Changing an antibody Fv against a bacterial transcriptional regulator

The target is a transcriptional regulator from Alphaproteobacteria, possibly just one domain of it: MTTVSTICDTLGRRAIADRVGVGLTTVSNAATSNCFPAKWYILIKAMCDEEGIECPMYLFSFVASSPVNRQQCEAVPSSEDAA

The starting Fv, numbered sequentially along each chain (H: marks heavy, L: light, and unprefixed residues are the target's): VH: QVQLVQSGAEVKKPGASVKVSCKASGYLSDEDWISWVRQAPGQGLEWMGVILGRGKTIYAQKLQGRVTMTTDTSTSTAYMELRSLRSDDTAVYYCARIANVAMDVWGQGTTVTVSS VL: DIQMTQSPSSLSASVGDRVTITCRASEDVEFLLSWYQQKPGKAPKLLIYAASTLQTGVPSRFSGSGSGTDFTLTISSLQPEDFATYYCQQSYFPSTFGQGTKLEIK

Structure prediction before any mutation:
């Protein structure tokens, strides 16, 4: 089953952080919540395509507005109290 | 609530450089994405590039080598510098914040006139 | 680069008319298409993102549809304040705009 964590494991969390311009902790937080920020979609999709892996839109925090985007990832109320 | 306020109009000679500022009135973190768009007189919108978090940039190919986009998080200000100016760089320059893969907040625009 | 072509380039319409503007991408952009309104001397204003999602504060007479390469912006009952130029934009990087559609109110 494709999750944010499995995408992160395959692509590498540092590679993602470098591509989208964020700290490693921010990528780890997305994996913990099983939800990428919607604005990252453009870049994460490109990375997934390069590796030949699935990049489901429901793992991104889009507003549900497209006929093909019926599900939204749920925001986790607190991200594991890591901080 | 983010509002973007840009620096004032500029008049430049060909060959000079211009640096336009874009100050957020709210919070602007080093993970916010700011795009720059320009519009020549009577023409449509032209995407120039985007600055992602931590200084990562992606530029329109035709401007590669002449444009630099930066941010200063301590002052919540983004900058766009365009070098080796030509008369066809005369335009209104806009900054915009990207949210949900679209530009939801725009600055008021900065007119840059390049004339000999 | 993905090229965006709008149709028509300009049109005139009366208050109350239904207006349709189309945008065609040279490549599949999925749903990553937004629409902006720009009035003379003003910055663009986001109307629609993700092809069909209405931006907060935008009147419900505006709607967007389409996916892939063909997209439509519809104004169901034109109002005097809708006189403007409309742009579509695809969000993949490098991003590109359509050439614009100037809407004049008769």
């Amino acid at each position: 089953m494709t999750t944010v964590s499995t995408i992160c494991d395959t692509l590498g969390r540092r590679a993602i952080a470098d591509r989208v311009g964020v700290g490693l902790t921010t990528v780890s937080n997305a994996a913990t919540s099983n939800c990428f920020p919607a604005k990252w979609y453009i870049l994460i999709k490109a990375m997934c395509d390069e590796e030949g892996i699935e990049c489901p839109m429901y793992l991104f925090s889009f507003v549900a507005s497209s006929p093909v985007n019926r599900q939204q990832c749920e925001a986790v109320p607190s991200s594991e109290d890591a901080a | 609530q983010v509002q973007l306020v840009q620096s004032g109009a500029e008049v430049k000679k060909p060959g000079a450089s211009v640096k336009v500022s874009c100050k957020a009135s709210g919070y602007l973190s080093d993970e916010d994405w700011i795009s720059w768009v320009r519009q020549a007189p009577g023409q449509g919108l032209e995407w120039m590039g985007v600055i992602l978090g931590r200084g990562k940039t992606i530029y329109a190919q035709k401007l590669q080598g002449r444009v630099t986009m930066t941010t200063d998080t301590s002052t919540s200000t983004a900058y766009m510098e365009l070098r080796s100016l030509r008369s066809d760089d005369t335009a209104v320059y806009y900054c915009a914040r990207i949210a949900n893969v679209a530009m939801d907040v725009w600055g008021q625009g900065t007119t840059v006139t390049v004339s000999s | 680069d993905i090229q965006m072509t709008q149709s028509p380039s300009s049109l005139s319409a009366s208050v109350g008319d239904r207006v349709t503007i189309t945008c065609r991408a040279s490549e599949d952009v999925e749903f990553l298409l937004s629409w902006y309104q720009q009035k003379p001397g003003k910055a663009p204003k986001l109307l629609i993102y993700a092809a069909s999602t209405l931006q907060t504060g935008v009147p419900s007479r505006f709607s967007g549809s389409g996916s892939g390469t063909d997209f439509t912006l519809t104004i169901s009952s034109l109002q005097p304040e809708d006189f403007a130029t409309y742009y579509c934009q695809q969000s993949y990087f490098p991003s590109t705009f359509g050439q614009g559609t100037k809407l004049e109110i008769k």

Every structure and binding outcome here is computed, and none is measured.

Problem: Could L:A50P cost the binder some of its grip on the target?

Solution: No, the predicted grip tightens, and this mutant becomes the parent. In CDR-L2, L:A50 only grazes S65, while proline rests against F62. L:Y92 picks up I42, though H:V101 and L:F31 let go of F62. Proline's nonpolar ring plausibly suits the aromatic side chain in this arrangement.

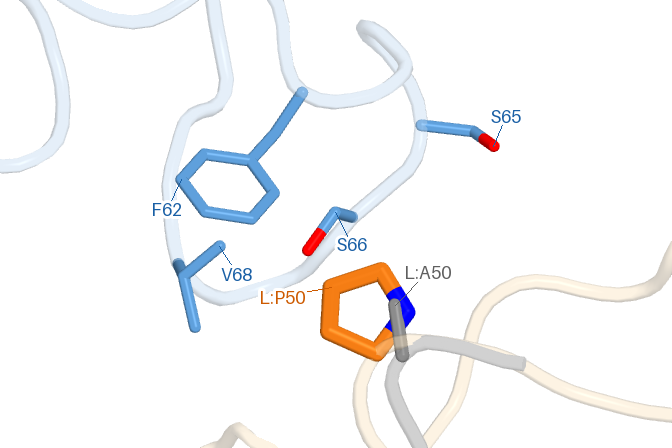
L:A50P near F62 and S65, with the old side chain gray, the new one orange and target residues blue. Each close-up shows one of several predicted models, with close polar atoms joined by dashes; some don't hold up in repeat predictions, and the text doesn't count them.

Problem: If we make L:S52W, do we lose affinity?

Solution: No, predicted affinity is kept, and the parent stays. L:S52 has no stable contact, and tryptophan reaches S66 and P67. Covering this stretch of the target seems to add little.

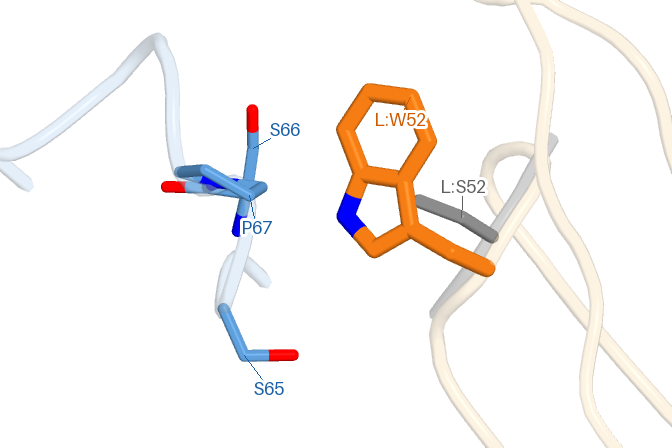
L:S52W beside S65, S66 and P67.

Problem: Can I order L:S52G without worrying about losing binding?

Solution: Yes, predicted binding holds steady, so the parent is unchanged. Glycine just brushes S65. H:N100 gains a hydrogen bond to the S61 backbone and H:V101 and L:F31 regain F62, while L:E30 stops packing on Y41. With tryptophan and glycine both tolerated, L:52 appears to matter little.

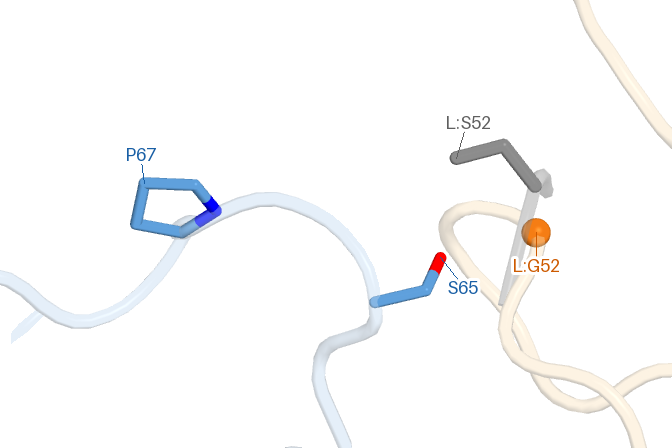
L:S52G near S65 and P67.

Problem: Could L:T53N loosen the binder's grip?

Solution: No, the modelled grip stays as before, and we keep the parent. L:T53 lies against V63, whereas the more polar asparagine finds no lasting partner. That small nonpolar contact looks dispensable.

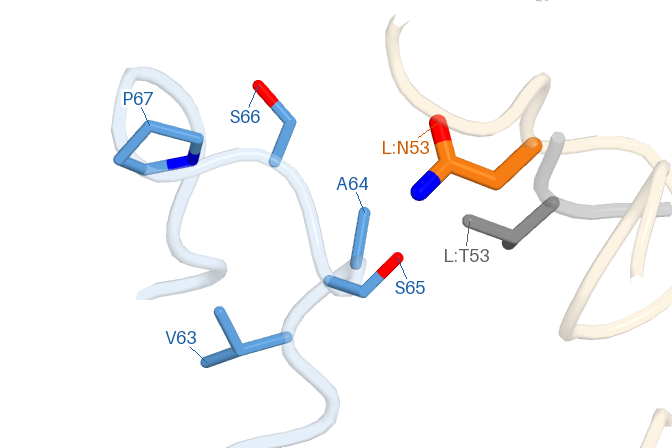
L:T53N alongside V63, A64 and S65.

Problem: If we make L:F31E/L:P50L, do we lose affinity?

Solution: Yes, predicted affinity falls, and the mutant is dropped. In CDR-L1, L:F31 covers P67 and V68, but glutamate only skims M57. Leucine keeps proline's contact with F62. H:V101 gains I42 and F62, yet L:E30, L:L32 and L:T53 lose their packing on Y41, F62 and V63 respectively. A charge beside this greasy surface may be the trouble, though neither change is tested alone.

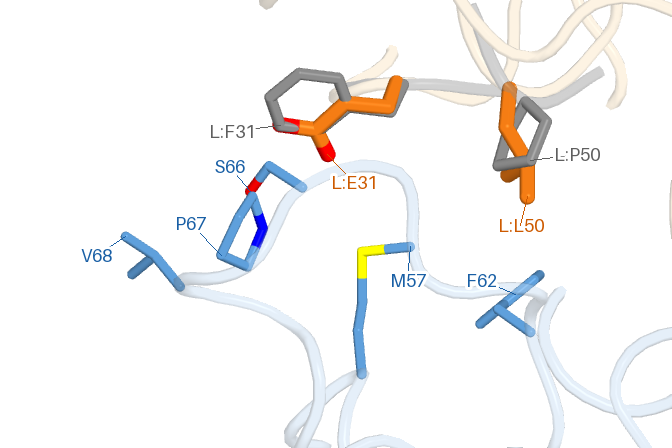
L:F31E/L:P50L around M57, F62, P67 and V68.

Problem: Can I order H:G53D/L:T53L/L:F93L without worrying about binding?

Solution: No, predicted binding drops sharply, so the parent stands. In CDR-H2, H:G53 barely meets V20 and G21; aspartate presses on G21 and V22, and H:K56 loses R19. Leucine at L:53 shifts from V63 to A64. In CDR-L3, leucine keeps the I42 contact of L:F93 but misses L43. Any of these could contribute.

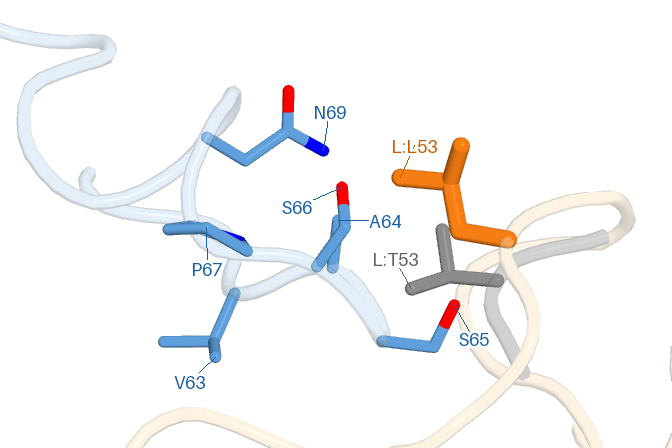
L:T53L near V63 and A64.

Problem: Could L:L32Y cost the binder some grip?

Solution: Yes, the predicted grip loosens greatly, and the change is discarded. L:L32 nestles against both Y41 and F62. With tyrosine, the complex cannot be modelled with confidence, so there are no new contacts to read. The site may need leucine's particular shape against those two rings.

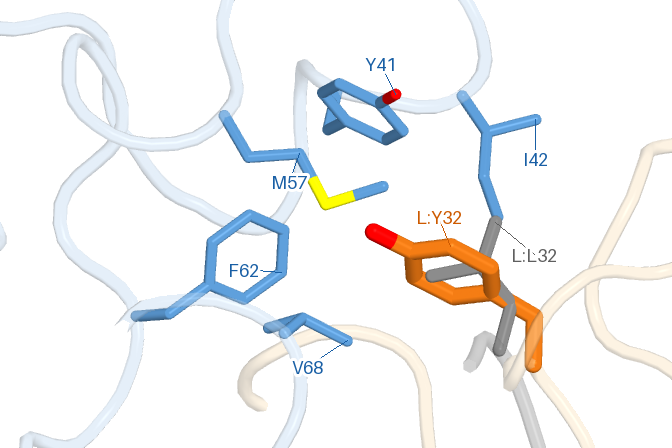
L:L32Y by Y41, I42 and F62.

Problem: If we make H:E31Y/H:G53P, do we lose affinity?

Solution: No, computed affinity is about the same, and the parent remains. In CDR-H1, H:E31 hydrogen-bonds to T26 and, through its own backbone, to K39. Tyrosine preserves both bonds, packs against V22, T26, D81 and A82, and bonds to the D81 backbone. Proline touches V20 and G21 as lightly as glycine does, and H:R54 gains a bond to the V22 backbone. The additions bring no net benefit, but the preserved bonds suggest H:31 can work without a charge.

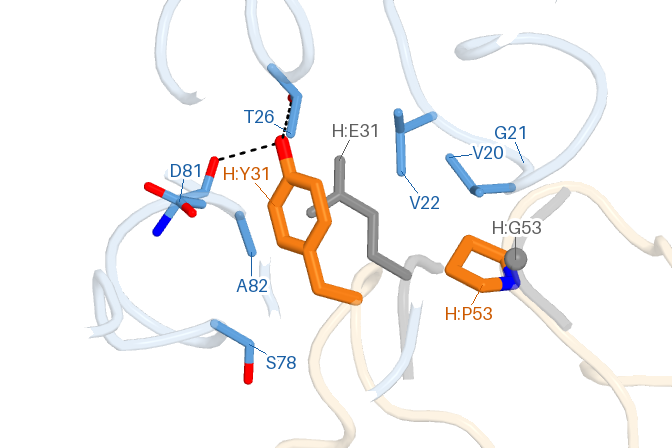
H:E31Y/H:G53P with V20, G21, V22, T26 and D81.

Problem: Can I order H:G53M without fear of losing binding?

Solution: No, binding is predicted to drop, so glycine stays. Methionine reaches V22, but H:K56 loses R19, just as in the aspartate mutant. Proline, which does not press on the target, keeps that contact. A side chain pushing into the G21–V22 loop may therefore displace the rest of CDR-H2.

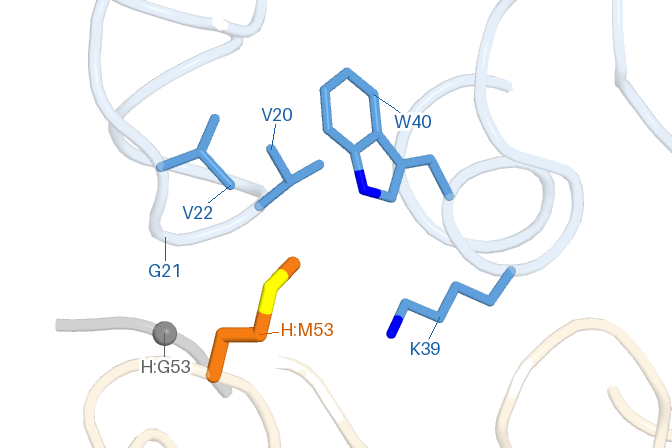
H:G53M next to V20, G21 and V22.

Problem: Could H:D32A/H:G53S/H:I98E weaken the grip?

Solution: Yes, the predicted grip loosens, and we stay with the parent. Alanine at H:32 trades a glancing contact with K39 for packing on E80, and H:R97 forms a salt bridge with D81. In CDR-H3, glutamate at H:98 is as marginal to K39 as isoleucine, despite its complementary charge. Serine at H:53 leans on G21, and H:K56 again loses R19. That fits the displacement idea, although the other changes may share the blame.

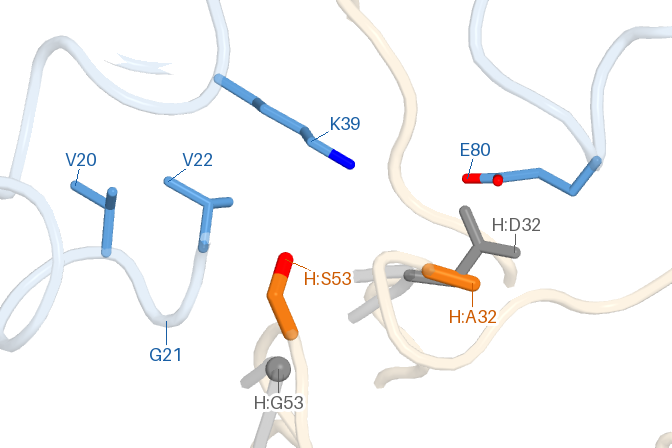
H:D32A/H:G53S near G21, K39 and E80.

Problem: If we make H:L52Q/L:L32I/L:S91I, do we lose affinity?

Solution: Yes, predicted affinity falls steeply, and the mutant is set aside. The binder docks differently. Glutamine gives up the light contacts of H:L52 with R19, V20 and L43. Isoleucine at L:32 leaves Y41 and F62 and only grazes A38, while the faint contact at L:91 moves from I42 to F62. Branching closer to the backbone may spoil the fit at L:32, but the new pose obscures the cause.

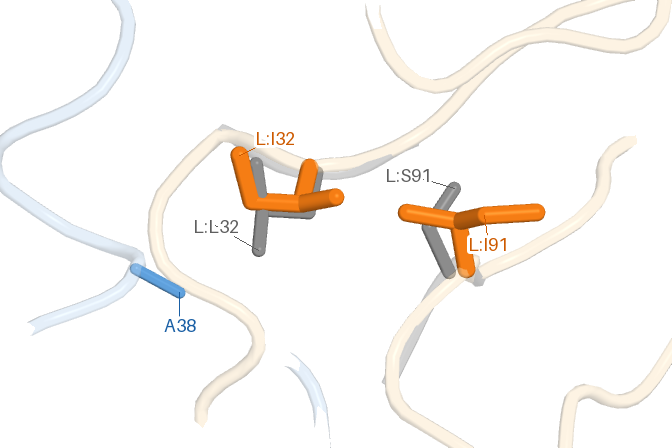
L:L32I/L:S91I near A38, with the old binder laid onto the new pose.

Problem: Can I order L:F31V/L:F93L without worrying about losing binding?

Solution: Yes, binding is expected to hold steady, and the parent is retained. Valine at L:31 sits on M57 instead of P67 and V68, leucine at L:93 holds I42 without L43, and L:T53 gains A64. Smaller nonpolar residues seem adequate here, which makes L:F93L an unlikely sole cause of the earlier sharp drop.

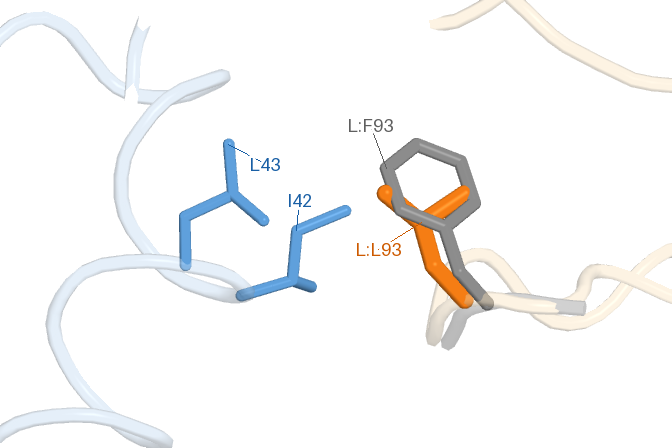
L:F93L beside I42 and L43.

Problem: Could H:E31M/H:W33Y/L:Y92M cost the binder its grip?

Solution: Yes, the predicted grip is far weaker, and none of the changes is kept. No reliable pose emerges. In the parent, H:E31 bonds to T26 and K39, H:W33 spans K39, W40 and L43, and L:Y92 rests on I42. Methionine lacks the polar tip that glutamate and tyrosine offer T26, and two aromatic residues are replaced, but these effects cannot be separated.

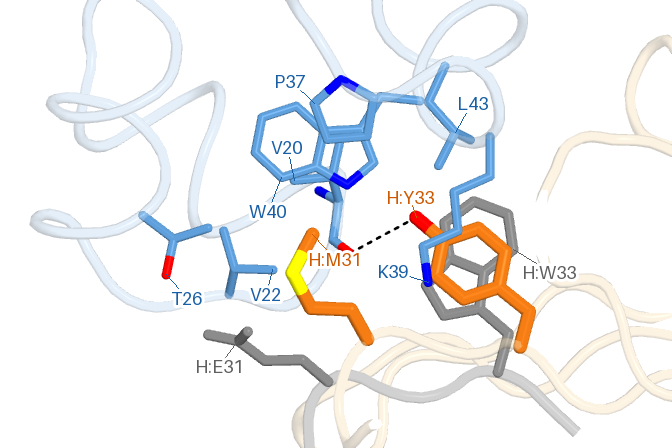
H:E31M/H:W33Y around T26, K39, W40 and L43.

Problem: If we make H:R54P/L:L32G/L:F93L, do we lose affinity?

Solution: Yes, computed affinity plunges, so the parent carries on. Again the placement is too uncertain to read. Proline removes the long H:R54 side chain that lies over G21 and V22, and glycine removes the one touching Y41 and F62. Since L:F93L is tolerated in another mutant, suspicion falls on those two changes, especially given the other losses involving L:32.

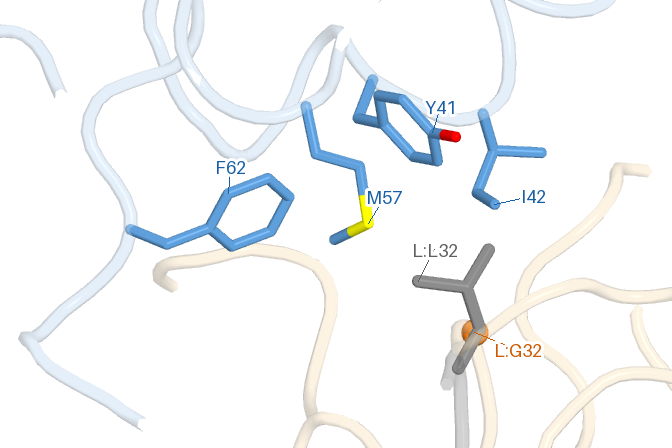
L:L32G near Y41 and F62.

Problem: Can I order H:I58F/L:S91F without worrying about binding?

Solution: Yes, predicted binding improves, and this mutant is the new parent. In CDR-H2, H:I58 scarcely reaches L43, whereas phenylalanine packs against it. Phenylalanine at L:91 only brushes I42, as serine does. H:V101 regains F62, and L:F93 loses L43. A larger nonpolar ring plausibly suits this hydrophobic face of the helix, though the credit belongs to the pair.

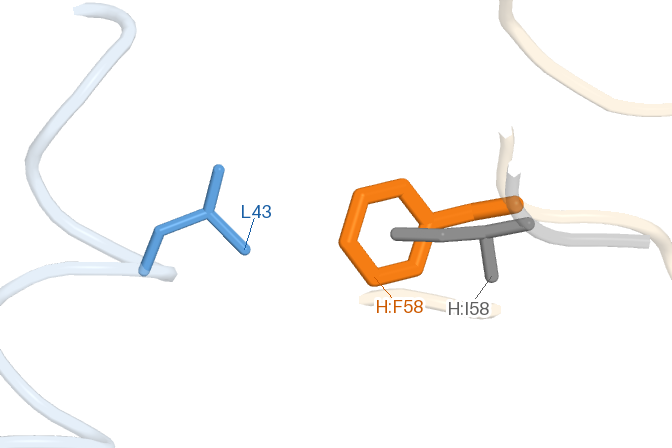
H:I58F beside L43.

Problem: Could L:F31N/L:T53S/L:F93Y cost the binder some grip?

Solution: Yes, the modelled grip loosens a great deal, and the mutant is left behind. In this parent L:F31 covers M57 and F62, while asparagine hardly touches M57. Serine keeps the bond from L:53 to the A64 backbone but loses V63, and tyrosine at L:93 still meets I42. As with glutamate, a polar residue at L:31 accompanies a loss, so it is a reasonable but unproven suspect.

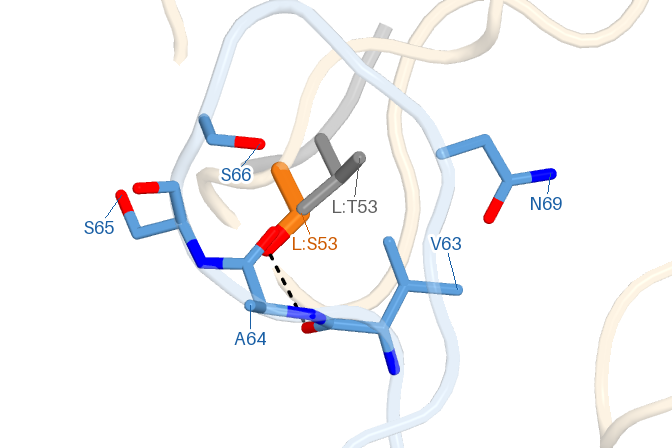
L:T53S near V63 and A64.

Problem: If we make H:I98V/L:P50A/L:S95Q, do we lose affinity?

Solution: No, we gain predicted affinity, and this mutant takes over as parent. Valine at H:98 packs against K39, which isoleucine only skirts. L:F91 settles onto K39 and I42 and H:E31 packs on T26, while H:W33 loses W40 and L:E30 stops packing on Y41. Neither L:50 nor L:95 has a stable contact before or after, so proline's earlier advantage may depend on its surroundings. A closer fit around the nonpolar stem of K39 could explain the gain, but no single change is isolated.

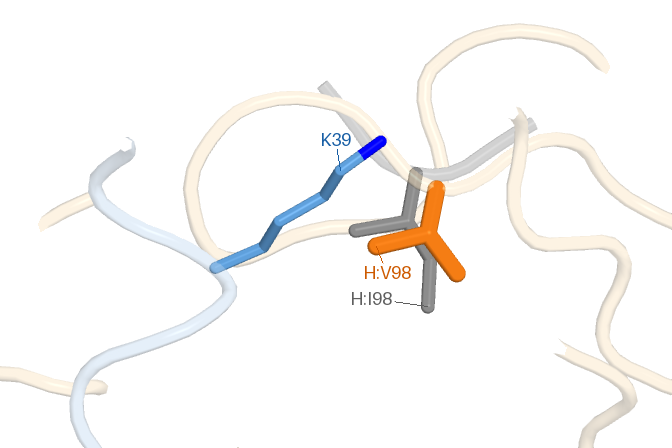
H:I98V next to K39.

That mutant is the best overall, with a confidently modelled interface and far better predicted binding than the start. With L:50 back to alanine, it carries H:I58F/H:I98V/L:S91F/L:S95Q.

The final sequence: VH: QVQLVQSGAEVKKPGASVKVSCKASGYLSDEDWISWVRQAPGQGLEWMGVILGRGKTFYAQKLQGRVTMTTDTSTSTAYMELRSLRSDDTAVYYCARVANVAMDVWGQGTTVTVSS VL: DIQMTQSPSSLSASVGDRVTITCRASEDVEFLLSWYQQKPGKAPKLLIYAASTLQTGVPSRFSGSGSGTDFTLTISSLQPEDFATYYCQQFYFPQTFGQGTKLEIK

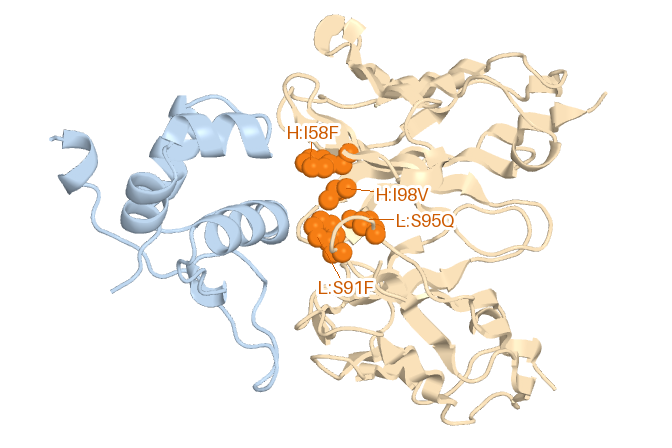
The final complex, with the target pale blue, the binder pale orange and side chains that differ from the start as orange spheres.

The predictions favor nonpolar cover for the target's helical residues K39, Y41, I42 and L43, together with M57 and F62. H:W33, H:F58 and H:V98 share K39 and L43, and aromatic residues at L:91, L:92 and L:93 gather around I42. H:V101 touches A38 and F62. Leucine is favored at L:32, against Y41 and F62, and a nonpolar residue at L:31, against M57.

They also favor keeping the polar links: a hydrogen-bonding side chain at H:31 for T26, L:E30 for Y41, and H:N100 for the backbones of K39 and S61. Glycine, or perhaps proline, suits H:53, leaving H:L52, H:R54 and H:K56 to lie along R19 to V22.

The models argue against replacing L:L32, making L:31 polar or pushing H:53 into the target, though much of that evidence comes from combined changes. Extra contacts with S66 and P67, or with the tail around D81, bring no predicted gain.